Designing a nanobody against the toxin RelE

The target is the addiction module toxin RelE from the Microgenomates group: MDLILSEDAEKDFLCLPKSQQAKVRKKFLALRDDPMSGKKLSGELSGYYSFRAWPYRVIYQINQTGKRIEVSAISHRQGAYK

The starting nanobody, numbered sequentially rather than by an antibody scheme, is: QVQLVESGGGVVQTGDSLMLSCTVSGHTSSIRNMGWFRQTPRKQREFVAAIWTNDDYTIYGNSVKGRFTVSRDNAKNMVYLRMNSLKPEDTAVYFCAVAERILVGGESESLWDYWGQGTQVTVSS

Here is the predicted structure of the unmutated complex.
């Protein structure tokens, strides 16, 4: 399945330290093979999933029609969901 | 307003090596990925390799992993594909492509923004 980052998620990714970029990238590659492996979110984030790349959390959706994983945000655990 | 021109294709024998080059010109500041696809006449374009412009991270298609190497020259705005241990099944038209977004690799061709015209690689048995 294809994986794309939103404009905001791309900025988030490029701002990570290089070691964290490598960690998150590895999880992106794994997520392509198993899109449903993340935690399904509820409430205001219903329809979204998350996975952890400590100390970061990655928020994404699965676009079934487009056969794409769409990453919305990468944020530090201590921050609120943005 | 990005132009891509491939070169280096040709006819080689099984086991040979070949290097493809792609010159990328125009408005290149927004390019996040550079890569290579290949196509035989009766099949969809197949992802071959990609390189990320921010840190030169590389990703390969399963059929070429270990045999092909993608690299680039930032100063010259060029991307390369070194092909080793060529097989007849590597015979295809090879296309250079770039994208103005981060792609993890192996994505559908529709996510890539600009394409070259292609260069033929033919591997004889």
């Amino acid at each position: 399945m294809d994986l794309i980052l939103s404009e905001d998620a791309e900025k988030d990714f490029l701002c990570l330290p290089k070691s964290q970029q490598a960690k998150v990238r590895k999880k992106f590659l794994a997520l392509r093979d198993d899109p449903m492996s993340g935690k399904k979110l509820s409430g205001e984030l219903s329809g979204y999933y998350s996975f952890r790349a400590w100390p970061y959390r990655v928020i994404y959706q699965i676009n079934q029609t487009g056969k794409r994983i769409e990453v919305s945000a990468i944020s530090h655990r201590q921050g609120a969901y943005k | 307003q990005v132009q891509l021109v491939e070169s280096g294709g040709g006819v080689v024998q099984t086991g040979d090596s070949l290097m493809l080059s792609c010159t990328v010109s125009g408005h290149t500041s927004s390019i996040r990925n550079m890569g290579w696809f290949r196509q035989t006449p009766r099949k969809q374009r197949e992802f071959v390799a990609a390189i990320w412009t921010n840190d030169d991270y590389t990703i390969y298609g399963n059929s070429v992993k270990g045999r092909f190497t993608v690299s680039r020259d930032n100063a010259k705005n060029m991307v390369y594909l070194r092909m080793n241990s060529l097989k007849p099944e590597d015979t295809a038209v090879y296309f250079c492509a770039v994208a103005e977004r981060i792609l993890v690799g192996g994505e559908s061709e529709s996510l890539w923004d600009y394409w070259g015209q292609g260069t033929q690689v033919t591997v004889s048995s």

All structures and binding outcomes here are in silico predictions, not measurements.

Round 1 makes G105E in CDR3, and predicted binding goes down. The binder's Gly105 hydrogen bonds through its backbone to the target's Arg32. Glutamate forms a salt bridge with that arginine, rests against the target's Asp2 and pairs its backbone with the target's Leu3. These look like gains, so the contacts do not readily explain the loss, although a carboxylate beside Asp2 may carry a cost. The starting design remains the parent, the best design so far, on which the next mutation is made.

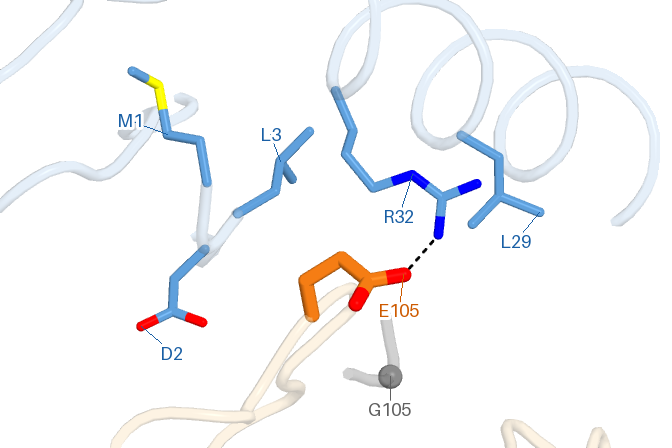
G105E is shown with the old side chain in gray, the new one in orange, and target residues including Asp2, Leu3 and Arg32 in blue. Throughout, dashed lines are the polar contacts of just the one model drawn; some don't hold up in repeat predictions, and the text doesn't count them.

Round 2 evaluates R32V in the binder's CDR1. This variant is predicted to bind more weakly than the parent. The binder's Arg32 lies against the target's Glu10 and Leu14 and forms a salt bridge with Glu10. Valine, short and uncharged, keeps no lasting contact with the target, which suggests that the position needs reach and positive charge. The arginine stays.

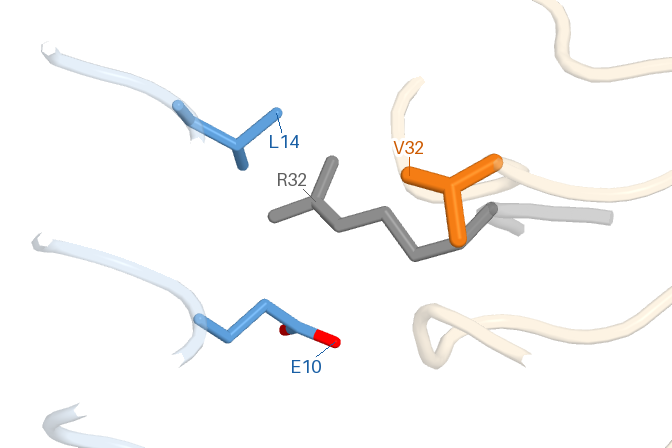
The binder's R32V is shown beside the target's Glu10 and Leu14.

Introduced into the parent in round 3, R101I produces a predicted loss in binding. In this parent, Arg101 of CDR3 only grazes the target's Ile4 and Glu10. Isoleucine instead meets the target's Leu3, Phe28 and Leu29, with the nanobody docked in a different way. Those hydrophobic contacts belong to another arrangement and cannot be read as additions to the old interface. The mutation is dropped.

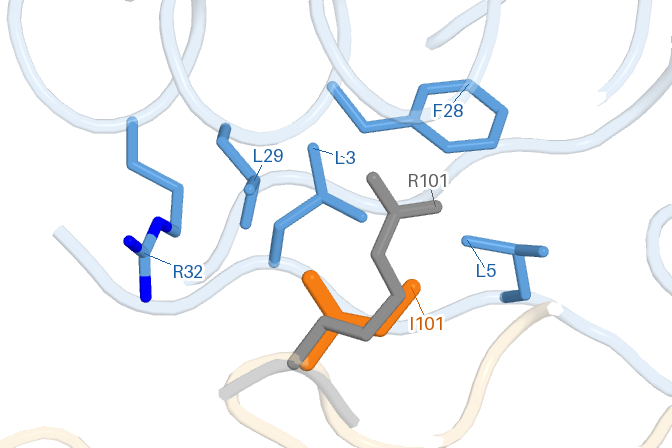
R101I is shown with the old binder overlaid on the new pose, near target residues including Leu3, Phe28 and Leu29.

Once G106T is made in round 4, the binder is expected to grip the target more loosely than the parent does. Gly106 of CDR3 lightly brushes the target's Asp2 and Arg32. Threonine finds no stable partner, and the binder's Ser108 loses its backbone hydrogen bond to Asp2. A side chain branched close to the backbone may distort the loop while offering nothing in return. Glycine is kept.

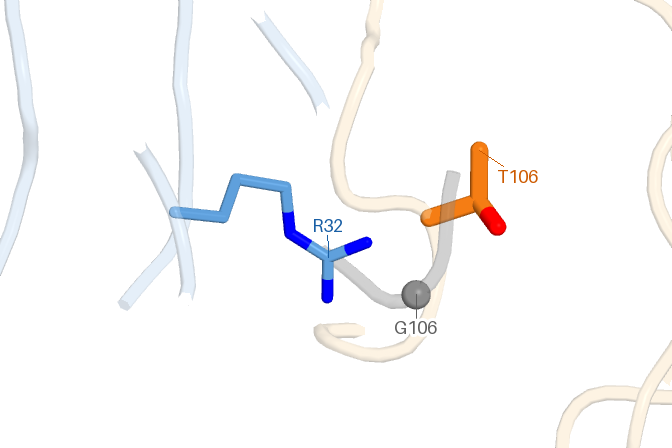
G106T is shown with the target's Arg32.

In round 5, G106E makes for a binder of about unchanged predicted strength. Where glycine has only fleeting contact, the backbone of Glu106 hydrogen bonds to the target's Arg32. The binder's Glu107 also gains a salt bridge with that arginine and a hydrogen bond to the backbone of the target's Leu3. New polar contacts may only repay the cost of taking those groups out of water. The parent stays as it is.

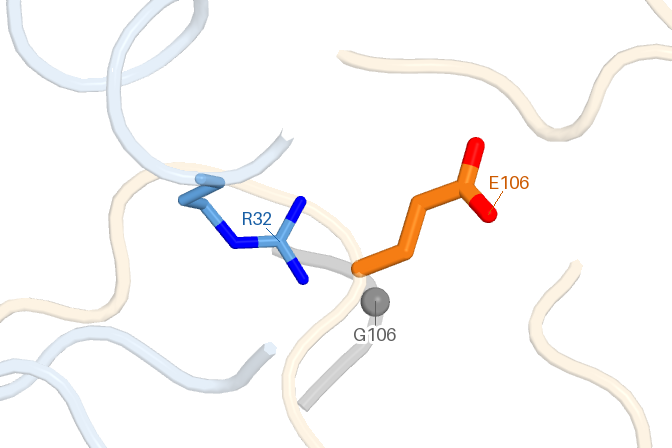
G106E is shown with the target's Arg32.

For G106W, in round 6, predicted binding is lower. Unlike glycine, tryptophan settles against the target's Leu29 and Arg32, and the binder's Glu107 again gains its salt bridge to that arginine. The contacts do not account for the decline. None of the replacements tried improves on Gly106, which is retained.

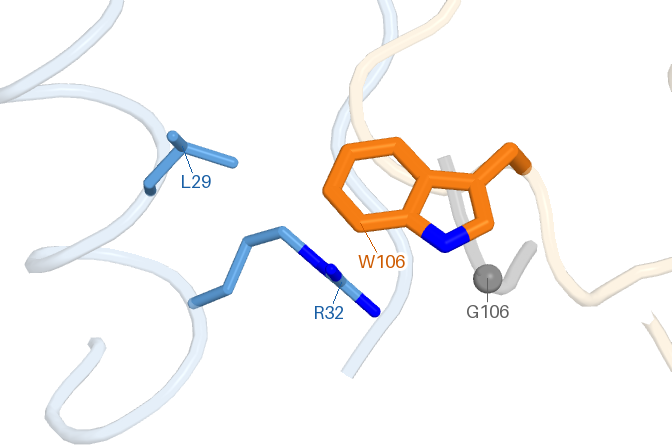
G106W is shown with the target's Leu29 and Arg32.

Round 7 makes N54W in CDR2, and predicted binding goes up. The binder's Asn54 touches the target's Leu14 and hydrogen bonds to its Gln21. Tryptophan keeps both interactions and also reaches the target's Phe13. An indole probably suits this spot because it offers a broad nonpolar face together with a hydrogen bond donor. In CDR3, Ile102 gains contact with the target's Leu5, and the backbones of Gly106 and Glu107 bond to the target's Asp2. N54W is carried forward in the new parent.

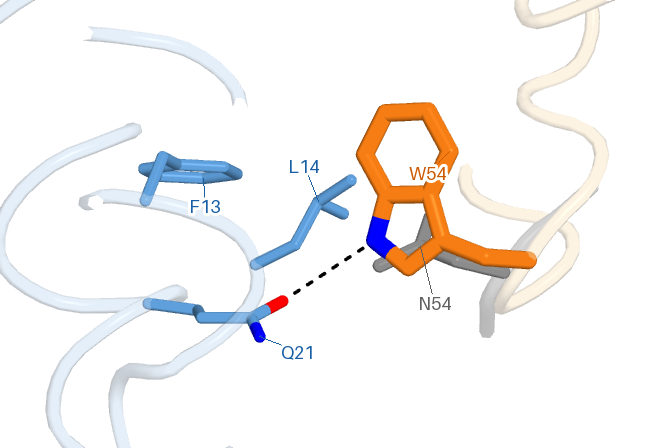
N54W is shown with the target's Phe13, Leu14 and Gln21.

Round 8 evaluates I102F in CDR3. This variant is predicted to bind far more weakly than the parent. The binder's Ile102 nestles among the target's Leu5, Glu10 and Leu14, with a backbone hydrogen bond to Glu10. Phenylalanine trades that bond for one to the Leu5 backbone and extends to the target's Phe13. Meanwhile the binder's Trp52 loses Phe13, and its Trp54 loses the hydrogen bond to the target's Gln21. The larger ring seems to crowd CDR2 out of position, so isoleucine stays.

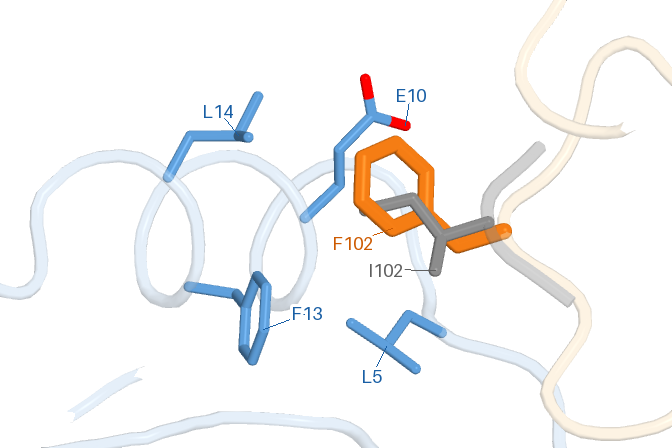
I102F is shown with the target's Leu5, Glu10, Phe13 and Leu14.

Introduced into the parent in round 9, Y57W produces a predicted gain in binding. Tyr57 of CDR2 lies against the target's Arg25. Tryptophan holds that contact and extends to the target's Leu29, plausibly covering more nonpolar surface on the helix. Elsewhere, the binder's Ile102 gains a backbone pairing with the target's Leu5, while the binder's Leu111 leaves the target's Ile4. The parent becomes N54W/Y57W.

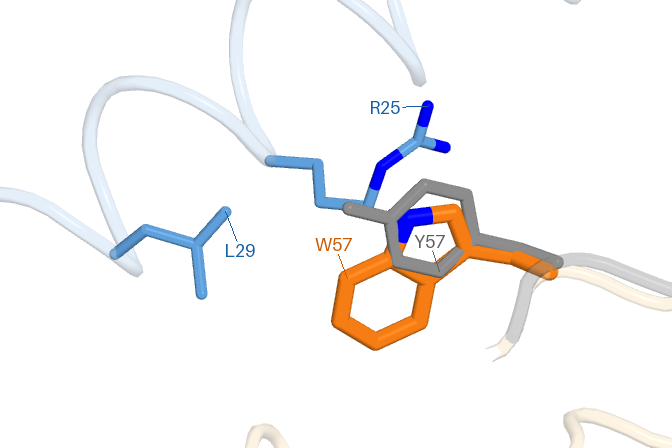
Y57W is shown with the target's Arg25 and Leu29.

Once W54R is made in round 10, the binder is expected to grip the target much more loosely than the parent does. Arginine keeps the tryptophan's contact with the target's Leu14 but gives up those with Phe13 and Gln21. The disturbance reaches CDR3, where Arg101 loses the target's Ile4, and Ile102 loses both Leu14 and its backbone bond to the target's Glu10. A flexible, charged chain appears to be a poor substitute for a flat ring on this largely nonpolar patch. Trp54 is kept.

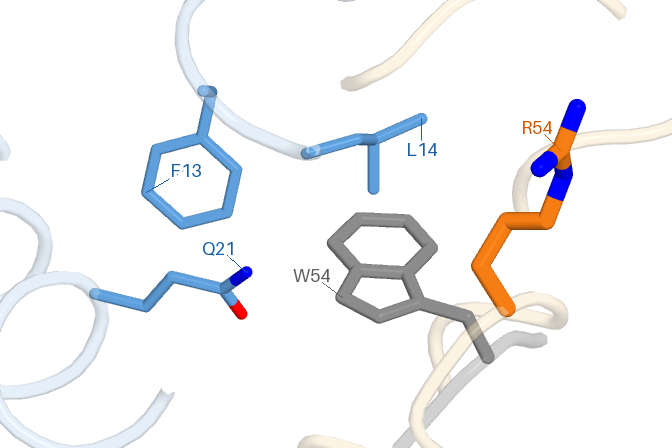
W54R is shown with the target's Phe13, Leu14 and Gln21.

In round 11, I102E makes for a far worse binder in the prediction. The binder's Ile102 sits against the target's Leu5, Glu10 and Leu14, but the variant cannot be placed reliably on the target, so its contacts are unknown. A likely cause is that the old fit would bury a negative charge between leucines and beside another glutamate. Together with I102F, this suggests that both size and nonpolar character matter here. The parent is unchanged.

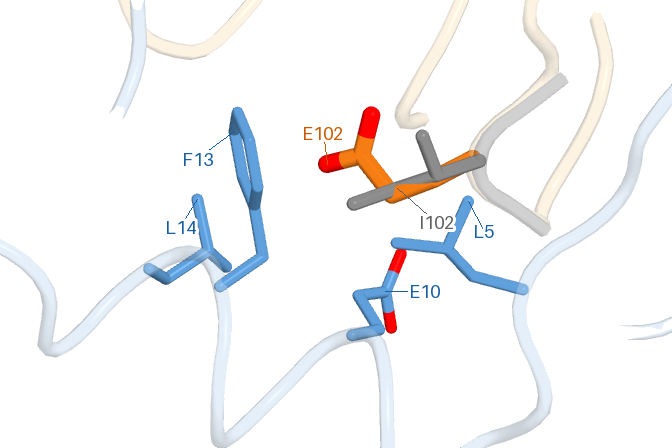
I102E is shown with the target's Leu5, Glu10, Phe13 and Leu14.

For W57Q, in round 12, predicted binding is lower. Glutamine still lies along the target's Arg25 and now hydrogen bonds to it, as does the backbone of the binder's Thr58. However, the tryptophan's contact with the target's Leu29 is gone. Since tyrosine also misses Leu29, broad coverage of the helix seems to be worth more than added hydrogen bonds. Trp57 stays.

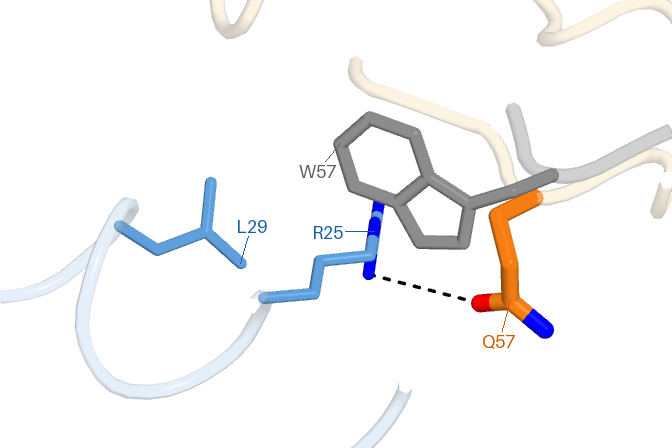
W57Q is shown with the target's Arg25 and Leu29.

Round 13 makes R101E, and predicted binding goes down. In the current parent, the binder's Arg101 is well engaged: it touches the target's Ile4 and Ser6, hydrogen bonds to the Leu5 backbone and forms a salt bridge with Glu10. Glutamate keeps only the Ile4 contact, and the binder's Ile102 loses its backbone bond to Glu10. Reversing the charge probably turns attraction to Glu10 into repulsion. Arg101 is retained.

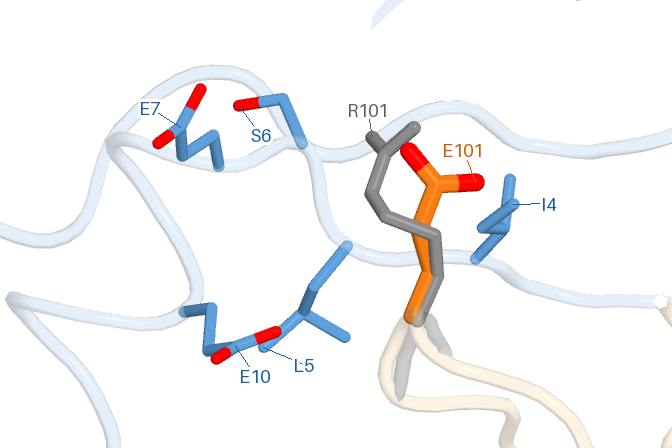
R101E is shown with target residues including Ile4, Leu5, Ser6 and Glu10.

Round 14 evaluates L103W in CDR3. This variant is predicted to bind far more weakly than the parent. Leucine and tryptophan both rest on the target's Ile4, so the added bulk finds no new partner, and the binder's Val104 loses its backbone hydrogen bond to the target's Arg32. The ring may shift the loop, though this modest change in contacts only partly explains so large a loss. Leu103 stays.

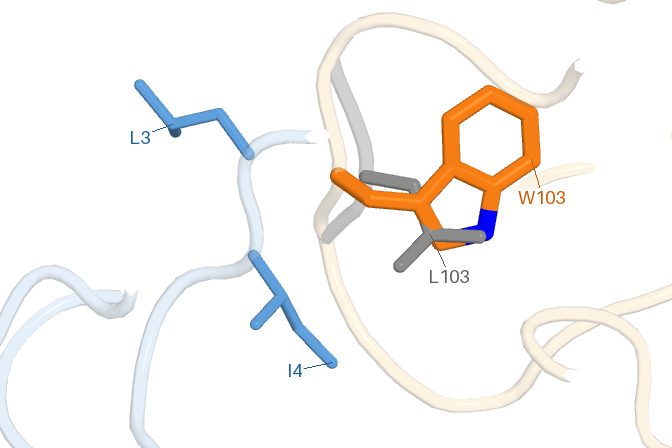
L103W is shown with the target's Leu3 and Ile4.

Introduced into the parent in round 15, L111S produces essentially no net change in predicted binding. Leu111 of CDR3 leans on the target's Asp2, whereas serine hydrogen bonds to it. One modest interaction apparently replaces another of similar worth, and the mutation is not carried forward.

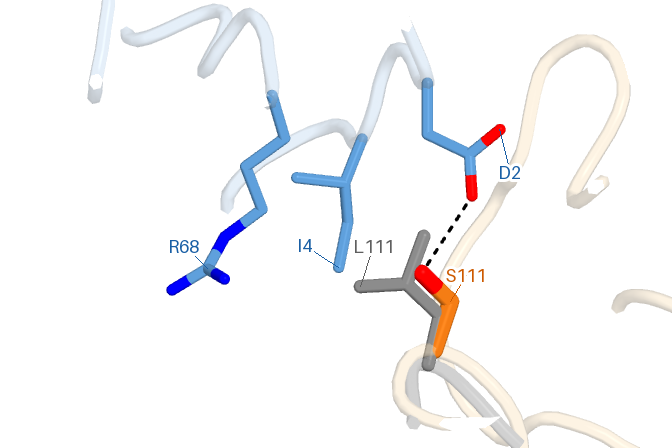
L111S is shown with the target's Asp2, Ile4 and Arg68.

Once E100Y is made in round 16, the binder is expected to grip the target about as tightly as the parent does. Glutamate and tyrosine at this CDR3 position both make only marginal contact with the target's Glu10. That is probably why a marked change in chemistry matters so little. The parent keeps Glu100.

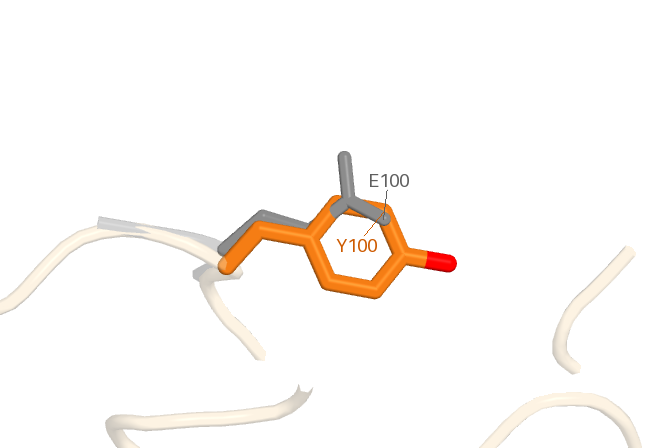
E100Y is shown with no target residue close enough to be drawn.

In round 17, E107L makes for a worse binder in the prediction. Glu107 of CDR3 has a backbone hydrogen bond to the target's Asp2 and a salt bridge with the target's Arg32, though its charge lies close to the like charge of Asp2. Leucine keeps the backbone bond and removes the repulsion, but forfeits the salt bridge. Farther away, the binder's Arg32 loses its bridge to the target's Glu10 and the binder's Ile102 parts from the target's Leu5, while the binder's Leu111 regains the target's Ile4. On balance the glutamate seems to help seat the loop, and it stays.

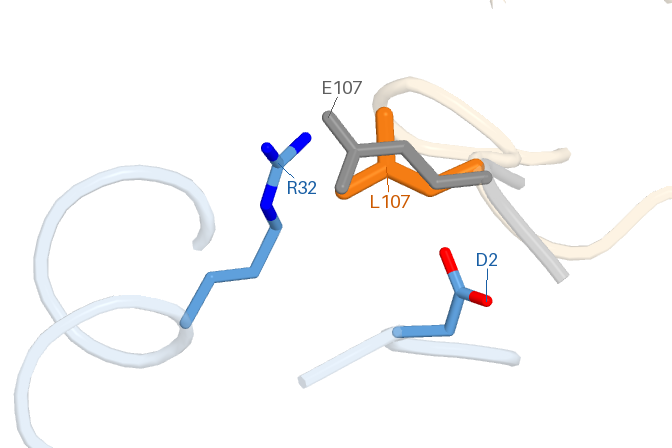
E107L is shown with the target's Asp2 and Arg32.

The best design overall is N54W/Y57W, which has a confidently modelled interface and is predicted to bind far better than the starting nanobody. Its sequence is: QVQLVESGGGVVQTGDSLMLSCTVSGHTSSIRNMGWFRQTPRKQREFVAAIWTWDDWTIYGNSVKGRFTVSRDNAKNMVYLRMNSLKPEDTAVYFCAVAERILVGGESESLWDYWGQGTQVTVSS

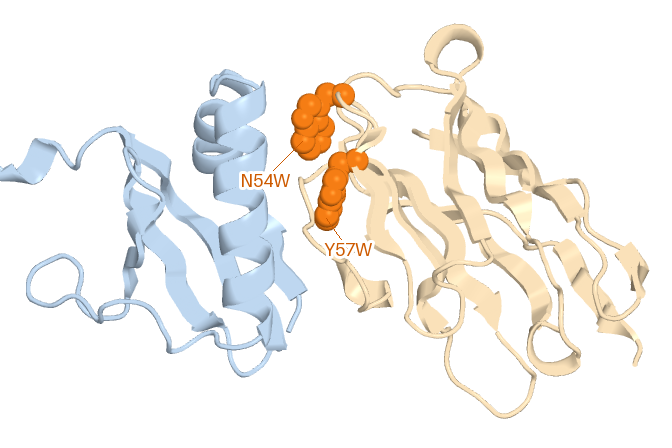
The whole final complex is shown with the target in pale blue, the binder in pale orange and the N54W/Y57W side chains as orange spheres.

The predictions favor large aromatic side chains in CDR2, laid against the target's helices. The binder's Trp54 covers the target's Phe13 and Leu14 while bonding to Gln21, and the binder's Trp57 spans the target's Arg25 and Leu29. The binder's Trp52 and Asp55 also engage Arg25, by packing and by a salt bridge respectively, although neither is tested by mutation.

In CDR3, the predictions favor a backbone that pairs with the target's strand at Leu3 and Leu5 and carries moderately sized aliphatic side chains: Ile102, Leu103 and the untested Val104. Around this core they favor complementary charges, with the binder's Arg32 and Arg101 facing the target's Glu10, and the binder's Glu107 facing the target's Arg32. Binder positions 100 and 111 tolerate the changes tried, while nothing tried beats glycine at 105 or 106.

The changes to avoid in the binder, by these predictions, are aromatic bulk at 102 or 103, negative charge at 101 or 102, a flexible polar chain in place of the ring at 54 or 57, and removal of the flanking salt bridges.